User: What surface does this nanobody cover on its target, the small ribosomal subunit protein eS24 from a Euryarchaeota archaeon?

Target: MEVKNRKENNLLNRVEIEFEIHHSQKPTPSRKEMINSVAKAEPGSKSELIVLKRVNTRFGQALTTGFAHVYSDIDSLKNTEMEYMINRHSSGEEEEMPPEGDESGGEE

Starting nanobody: QVQLVESGGGMVQPGGSLRLSCAASGFTSNSALESWVRRAPGKGPEWVSYILVSINDTDYADSVKGRFTISRDNAKNTLYLQMNSLKPEDTALYYCARLSLDSPYDDADIWGQGTQVTVSS

This is the structural model for those sequences.
Amino acid sequence: MEVKNRKENNLLNRVEIEFEIHHSQKPTPSRKEMINSVAKAEPGSKSELIVLKRVNTRFGQALTTGFAHVYSDIDSLKNTEMEYMINRHSSGEEEEMPPEGDESGGEE
Amino acid sequence: QVQLVESGGGMVQPGGSLRLSCAASGFTSNSALESWVRRAPGKGPEWVSYILVSINDTDYADSVKGRFTISRDNAKNTLYLQMNSLKPEDTALYYCARLSLDSPYDDADIWGQGTQVTVSS
């Protein structure tokens, strides 16, 4: 595995890692193998606090590229990922929510 | 593909108890953050509780701490929320949600349809 970019995000208590895996004549790496490789590349990290965000495989090039968040503690993982998940879910349901003016005594 | 189905909601009097279940269908890994989120009438979503499945780590919102207990049956792939000492303010549509920490695609977060909990006299 090659680390293509590494950024410390001290606001979110995570390391943001862009990586590449060349796997000529081998199967595409499993998700578990990718998490283990990220953990090995980031000493002191815990595999249970690693989140794979984006993975793309180009089978003709035997190349897998990916992006991972490596959190330093569980609270940082939970607060960030759950908030993002809740916001995404709320945005997907926004069309079903009534307008904020429907409590104003609607004259319609 | 993973699907979540909540059950166990209903009407209960204040001080009562309910146990919510969330059954996951399909193959799941232990690399997941599973949670309960509720939506009270006229309010936005409120996080209730989580479990980090791989290490069985749990926490709760302050409003439910000491009254609610999250748990998981790994053999049945089912998440639970034991709700005790229920109050009218606990009235909400309760969703279970699963974030796969090892899923790199848009389906990393899966939500159930919700189960209604109503606490009133």
């Amino acid at each position: 595995m090659e680390v293509k970019n590494r950024k410390e995000n001290n606001l979110l208590n995570r390391v943001e890692i862009e990586f590449e895996i060349h796997h000529s004549q081998k199967p595409t790496p499993s998700r578990k193998e990718m998490i283990n490789s990220v953990a090995k590349a980031e000493p002191g990290s815990k595999s249970e606090l690693i989140v794979l965000k984006r993975v793309n495989t180009r089978f003709g090039q035997a190349l897998t590229t990916g992006f991972a968040h490596v959190y330093s503690d569980i609270d940082s993982l939970k607060n960030t990922e759950m908030e993002y998940m809740i916001n995404r879910h709320s945005s997907g349901e926004e069309e079903e929510m009534p307008p904020e003016g429907d409590e104003s005594g609607g004259e319609e | 593909q993973v699907q979540l189905v909540e059950s166990g909601g209903g009407m209960v009097q204040p001080g009562g108890s309910l146990r919510l279940s969330c059954a996951a269908s399909g193959f799941t890994s232990n690399s997941a953050l599973e949670s309960w989120v509720r939506r009270a009438p006229g309010k936005g979503p409120e996080w209730v509780s989580y479990i980090l499945v791989s290490i069985n780590d749990t926490d709760y919102a302050d409003s439910v701490k000491g009254r609610f207990t999250i748990s998981r049956d790994n053999a049945k792939n089912t998440l639970y929320l034991q709700m005790n000492s229920l109050k009218p303010e606990d009235t909400a549509l309760y969703y279970c949600a699963r974030l796969s920490l090892d899923s790199p695609y848009d389906d990393a977060d899966i939500w159930g349809q919700g189960t209604q909990v109503t606490v009133s006299s």

Reply: It covers a helical patch running from target I74 to H89, including hydrophobic M82, M85 and I86, along with the strand around V51 and nearby R31 and E48. All structures and outcomes here are computed predictions, not experimental measurements. Numbering is sequential along each chain, with no antibody scheme.

User: Binder P104 in CDR3 rests on target R31 and V55, while D109 touches target M85 and forms a salt bridge with R88. What do P104->H and D109->W do?

Reply: They bring a large predicted loss. The variant has no reliable placement, so contacts cannot explain it. Giving up a rigid proline or a charge pair could contribute.

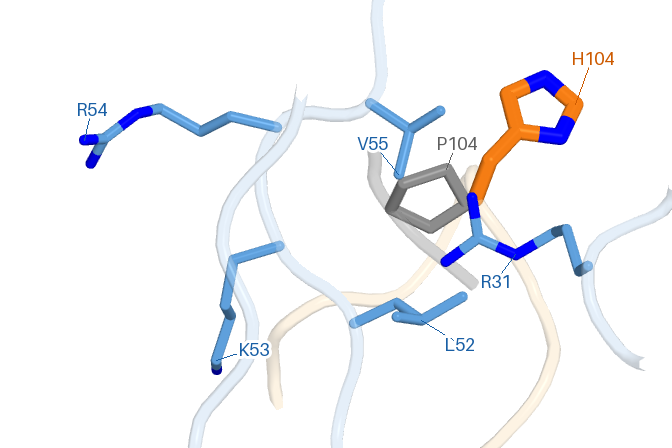
P104->H near target R31 and L52 to V55, with the old side chain gray, the new one orange and target residues blue. Each close-up shows one of several predicted models, with close polar atoms joined by dashes; only those that persist from model to model count as bonds in the text.

User: What about R98->H with L101->I? R98 grazes target M85; L101 lies against target V51 and shares a backbone hydrogen bond with target L52.

Reply: This variant comes out far behind in the prediction. Its binding geometry is uncertain, and neither mutation can be blamed individually.

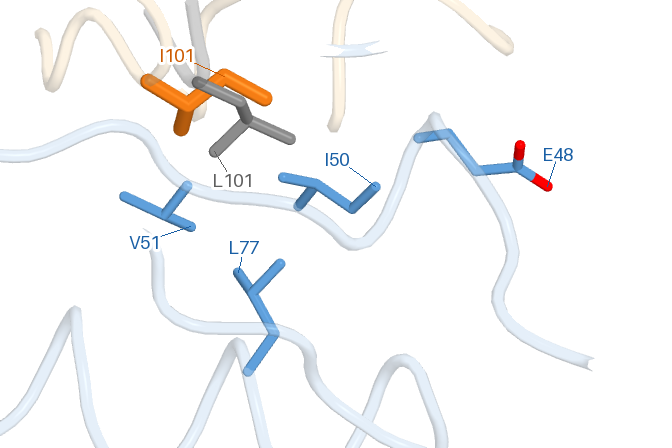
L101->I beside target E48, I50, V51 and L77.

User: Binder L33 touches target M82, and D57 touches target I74. How do L33->I and D57->N fare?

Reply: They are expected to hurt. Both look conservative, but no dependable structure emerges to show why.

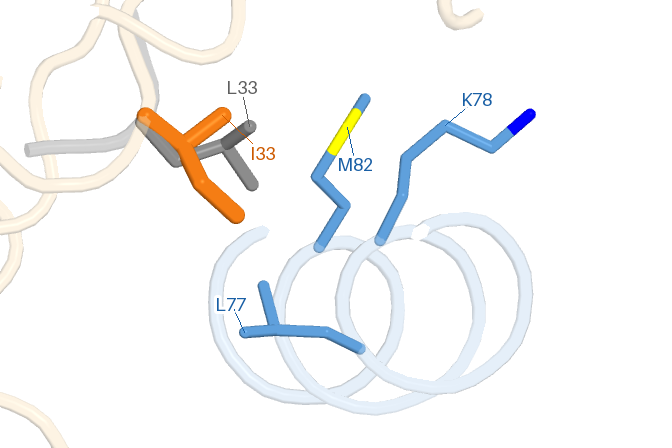
L33->I, overlaid on the earlier design's pose, near target L77, K78 and M82.

User: And N30->S with L99->R? N30 has no stable partner, while L99 sits against target E81 and M85.

Reply: The pair is predicted to be harmful, so the starting sequence remains the working design. The placement is unresolved, though burying a charge beside target M85 could be costly.

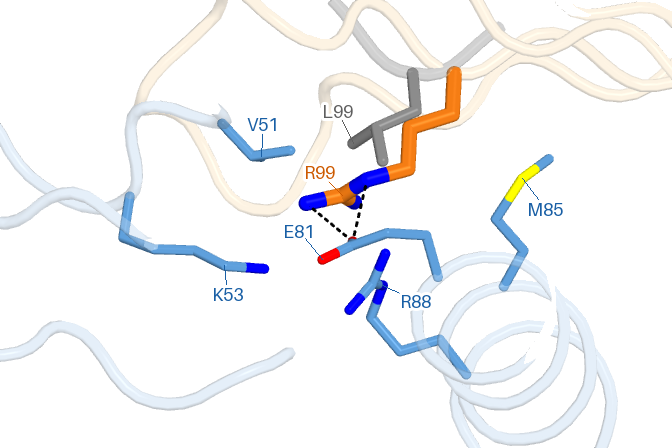
L99->R among target V51, K53, E81, M85 and R88.

User: What does D57->Y do alone, where the CDR2 aspartate meets target I74?

Reply: It is a predicted gain and enters the working design. Tyrosine also meets I74, and its ring probably gives that hydrophobic side chain a better partner than a carboxylate does.

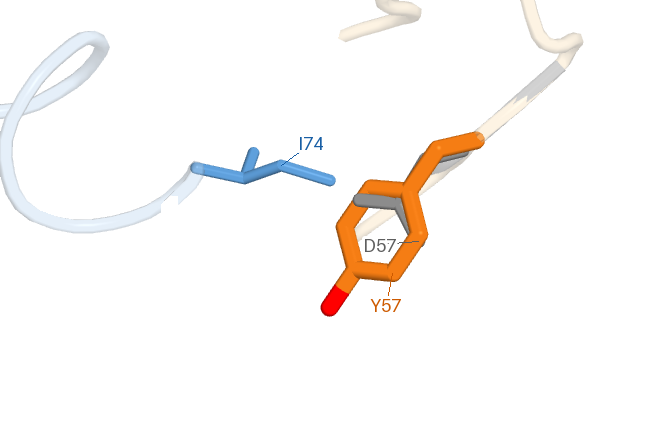
D57->Y against target I74.

User: Binder S35 now only brushes target M82 and M85, and I55 contacts target E48. What follows from S35->M and I55->K?

Reply: A predicted loss. Methionine reaches target M82, M85 and I86, and lysine stays against E48, but binder A97 and P104 lose contacts. The added bulk may shift the neighbouring packing.

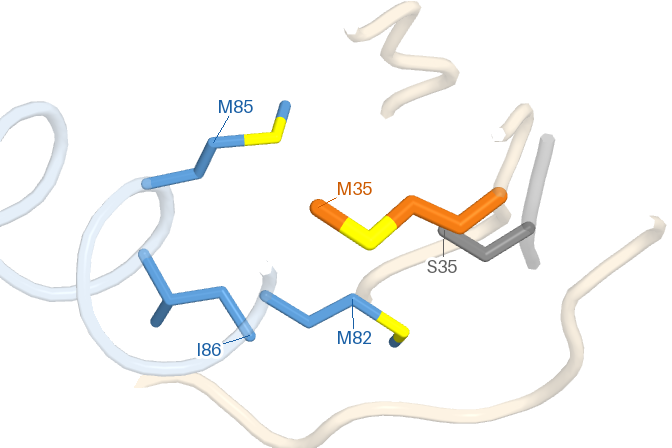
S35->M facing target M82, M85 and I86.

User: Does R98->K matter, given that the arginine only skims target M85?

Reply: It is predicted to be harmless, but is not kept. Lysine is equally peripheral, which may explain the tolerance. Elsewhere, binder P104 trades packing on the target strand for a backbone hydrogen bond with V55.

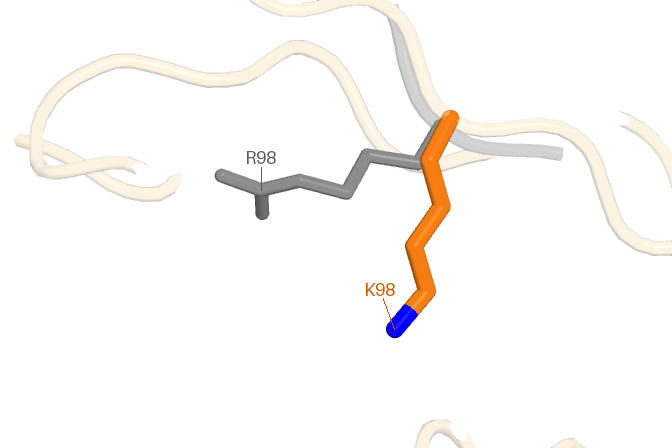
R98->K, with no target residue close enough to draw.

User: Binder S31 in CDR1 has no lasting contact, and Y50 in CDR2 covers target I74, K78 and M82. What about S31->H with Y50->P?

Reply: The variant comes out ahead in the prediction and becomes the working design. Histidine touches target I35 and E48 and hydrogen-bonds to the I50 backbone, while proline retains K78 and M82. Binder Y57 gains a hydrogen bond to target D75, and binder D59 a salt bridge with target K78. The new CDR1 reach, the rearranged CDR2, or both could be responsible.

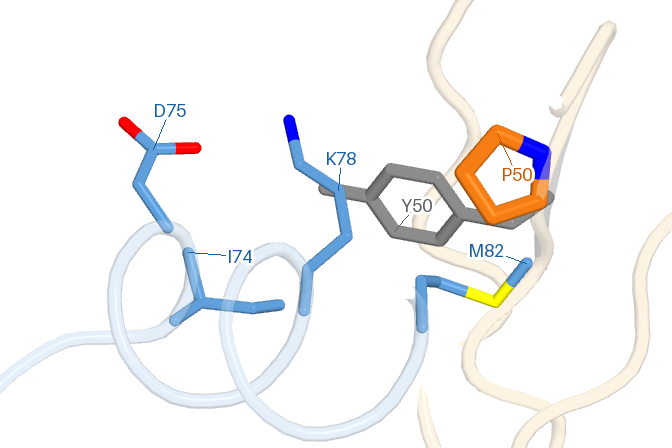
Y50->P near target I74, D75, K78 and M82.

User: Suppose H31->R replaces that histidine, alongside A97->L, where alanine lightly touches target M85?

Reply: That is expected to hurt. Arginine hydrogen-bonds to the target backbone at S47 and I50, and leucine meets M82 and M85. However, binder W47 loses target M82 and binder L101 loses target L77, suggesting that the larger residues displace existing contacts.

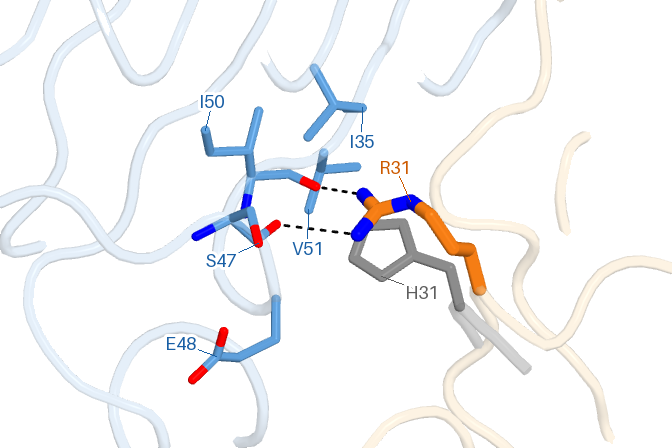
Binder H31->R beside target I35, S47, E48, I50 and V51.

User: Binder I55 leans on target E48, and S103 grazes target R31. How do I55->Q and S103->T compare?

Reply: They come out about level in the prediction and are not carried forward. Glutamine touches target E48 and I74, while threonine stays marginal. Both positions seem to have some latitude.

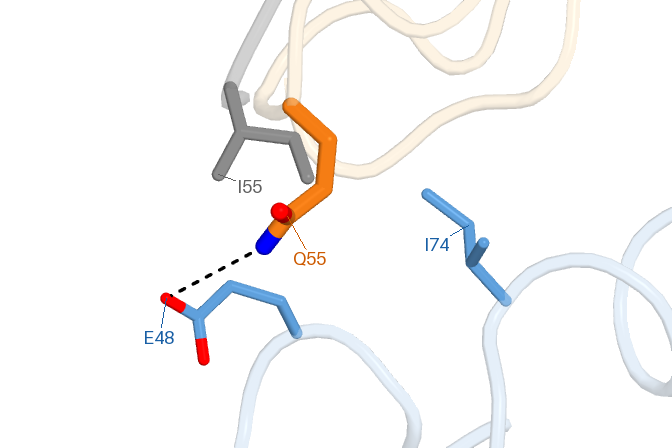
I55->Q with target E48 and I74.

User: What of P104->M and D107->R? P104 currently lies on target R54 and V55, and D107 has no regular partner.

Reply: The pair is predicted to be harmless, leaving the working design unchanged. Methionine contacts target R31 and V55, while arginine sits near the similarly charged target R88. Proline is evidently not essential here.

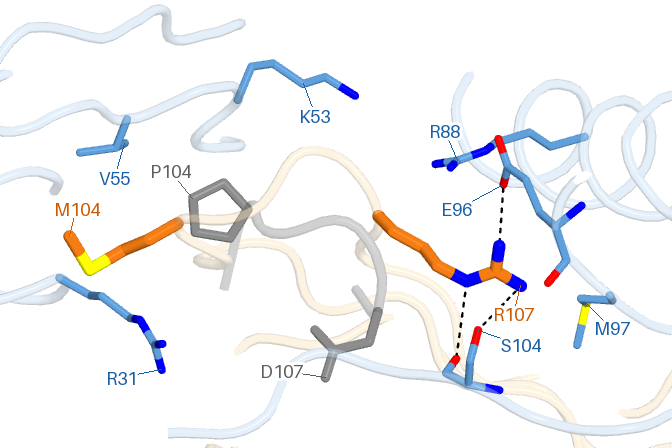
P104->M and D107->R, with target residues including R31, K53, V55 and R88.

User: Binder S100 makes no consistent contact, while D109 still engages target M85 and R88. What happens with S100->D and D109->V?

Reply: There is no clear predicted change, and neither is kept. The new aspartate forms a salt bridge with target R31, and valine nestles against target Y84, M85 and R88. These contacts may offset the lost bridge to R88.

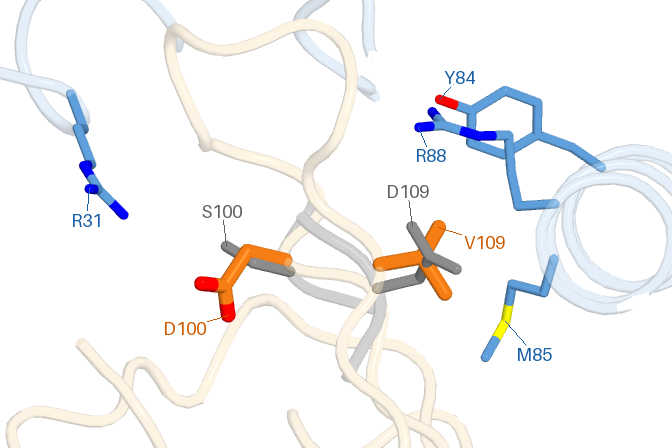
D109->V and S100->D with target R31, Y84, M85 and R88.

User: Binder L52 in CDR2 rests on target I74. How does L52->M do?

Reply: It comes out behind in the prediction. Methionine contacts target E48 instead, so the branched leucine probably fits better beside hydrophobic I74.

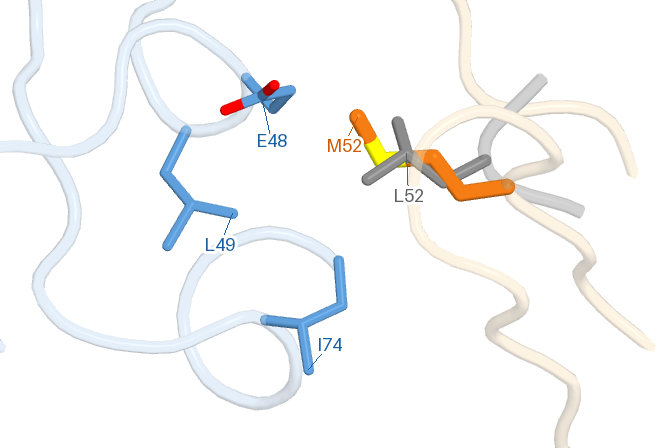
Binder L52->M near target E48, L49 and I74.

User: What if Y57->D accompanies D109->V? The tyrosine engages target I74 and D75, and D109 engages target M85 and R88.

Reply: The prediction is roughly unchanged, and the working design stays. Aspartate at 57 keeps target I74 and forms a salt bridge with K78, while valine again meets Y84, M85 and R88. In this setting, those contacts may compensate for the missing ring.

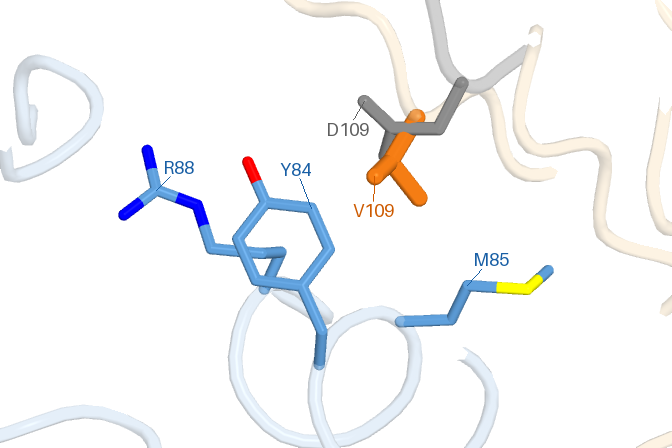
D109->V against target Y84, M85 and R88.

User: Binder P50 touches target K78 and M82, and the D106 backbone hydrogen-bonds to target R88. What do P50->T and D106->P bring?

Reply: They are predicted to be helpful, and both join the working design. Threonine keeps only target K78, and proline has no persistent contact. Binder L33 gains target L77 and K78, and binder H31 moves its hydrogen bond to the target E48 backbone. The direct contacts do not explain the gain; a change in loop shape or stiffness might.

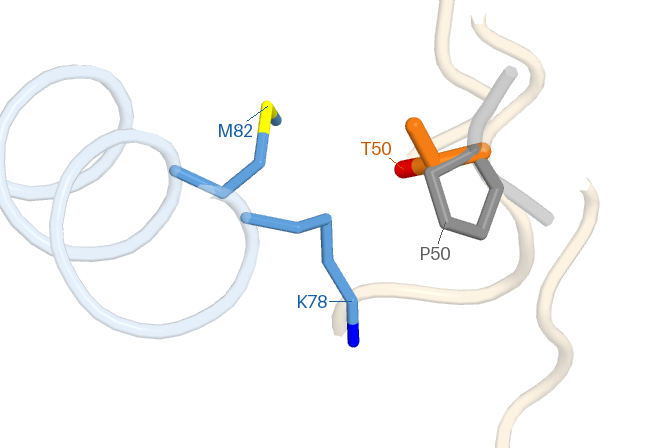
P50->T beside target K78 and M82.

User: And D109->L alone, replacing the aspartate that touches target M85 and pairs with R88?

Reply: That is a predicted loss. Leucine touches both residues but cannot form the salt bridge, and binder L33 loses target K78 and M82. Since earlier valine variants hold level without the bridge, side-chain shape or context probably matters alongside charge.

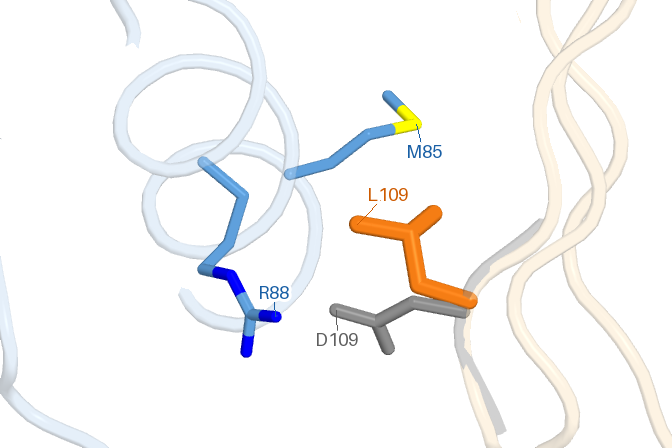
D109->L with target M85 and R88.

User: Binder Y57 now contacts target I74, D75 and K78, and D109 retains target M85 and R88. What about Y57->E with D109->V?

Reply: Together they are expected to hurt. Glutamate keeps only target I74, and valine only M85. This time, little seems to replace the ring's contacts or the salt bridge.

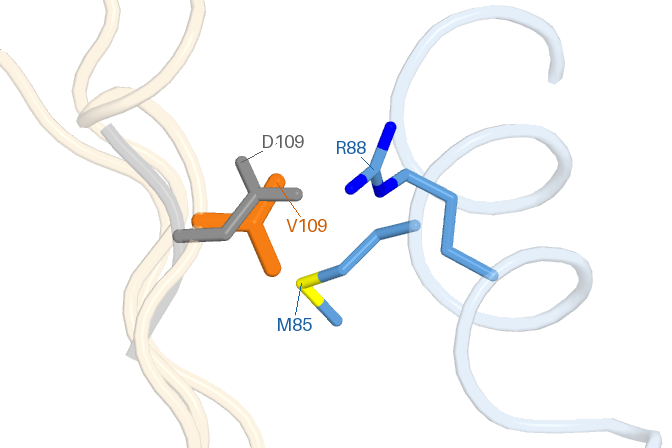
D109->V near target M85 and R88.

User: Binder H31 lies against target E48 and bonds to its backbone. What does H31->N change?

Reply: It is predicted to be harmless, though histidine stays. Asparagine only brushes target I35 and E48, suggesting that the histidine's hydrogen bond is dispensable here.

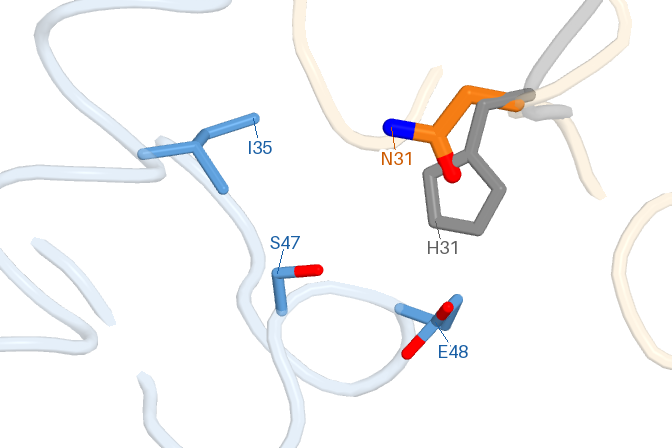
H31->N near target I35, S47 and E48.

User: How about L101->V with I110->R? L101 touches target V51 and L77 and pairs with the target L52 backbone, while I110 skims target M85.

Reply: The variant comes out behind in the prediction. Valine keeps V51 but loses L77 and the backbone bond, while arginine remains peripheral. The shorter, beta-branched valine is a plausible cause, though its effect is not isolated.

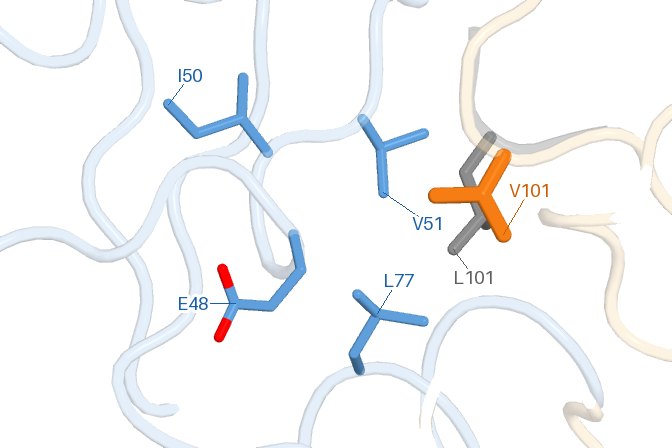
L101->V beside target E48, I50, V51 and L77.

User: Which design is best overall?

Reply: The one carrying S31->H, Y50->T, D57->Y and D106->P relative to the start. It comes out far ahead of that sequence in the prediction, with a confidently modelled interface.

Final nanobody: QVQLVESGGGMVQPGGSLRLSCAASGFTSNHALESWVRRAPGKGPEWVSTILVSINYTDYADSVKGRFTISRDNAKNTLYLQMNSLKPEDTALYYCARLSLDSPYPDADIWGQGTQVTVSS

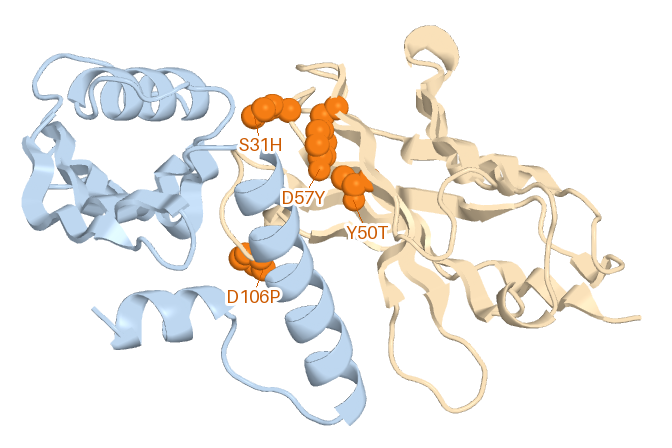
The final complex, with the target pale blue, the binder pale orange and side chains that differ from the start as orange spheres.

User: What does this target want from a binder?

Reply: The predictions favor hydrophobic cover over target M82, M85 and I86, supplied by binder L33, V37, P45, L99 and W111, with small residues at 35 and 97. Around target I74, D75 and K78, they favor binder leucine at 52, tyrosine at 57 and an aspartate at 59 that pairs with the lysine. Threonine at 50 and proline at 106 are supported as a pair, while position 31 accepts histidine or asparagine.

Along the target strand, they favor keeping binder L101 with its packing and backbone hydrogen bond. Binder D109 suits target R88, with valine tolerated only in some combinations. They disfavor methionine at 52 and leucine at 109. Less certainly, because the mutations come in pairs, they also disfavor bulk at 35 or 97, arginine at 99, beta-branched residues at 101 and tryptophan at 109.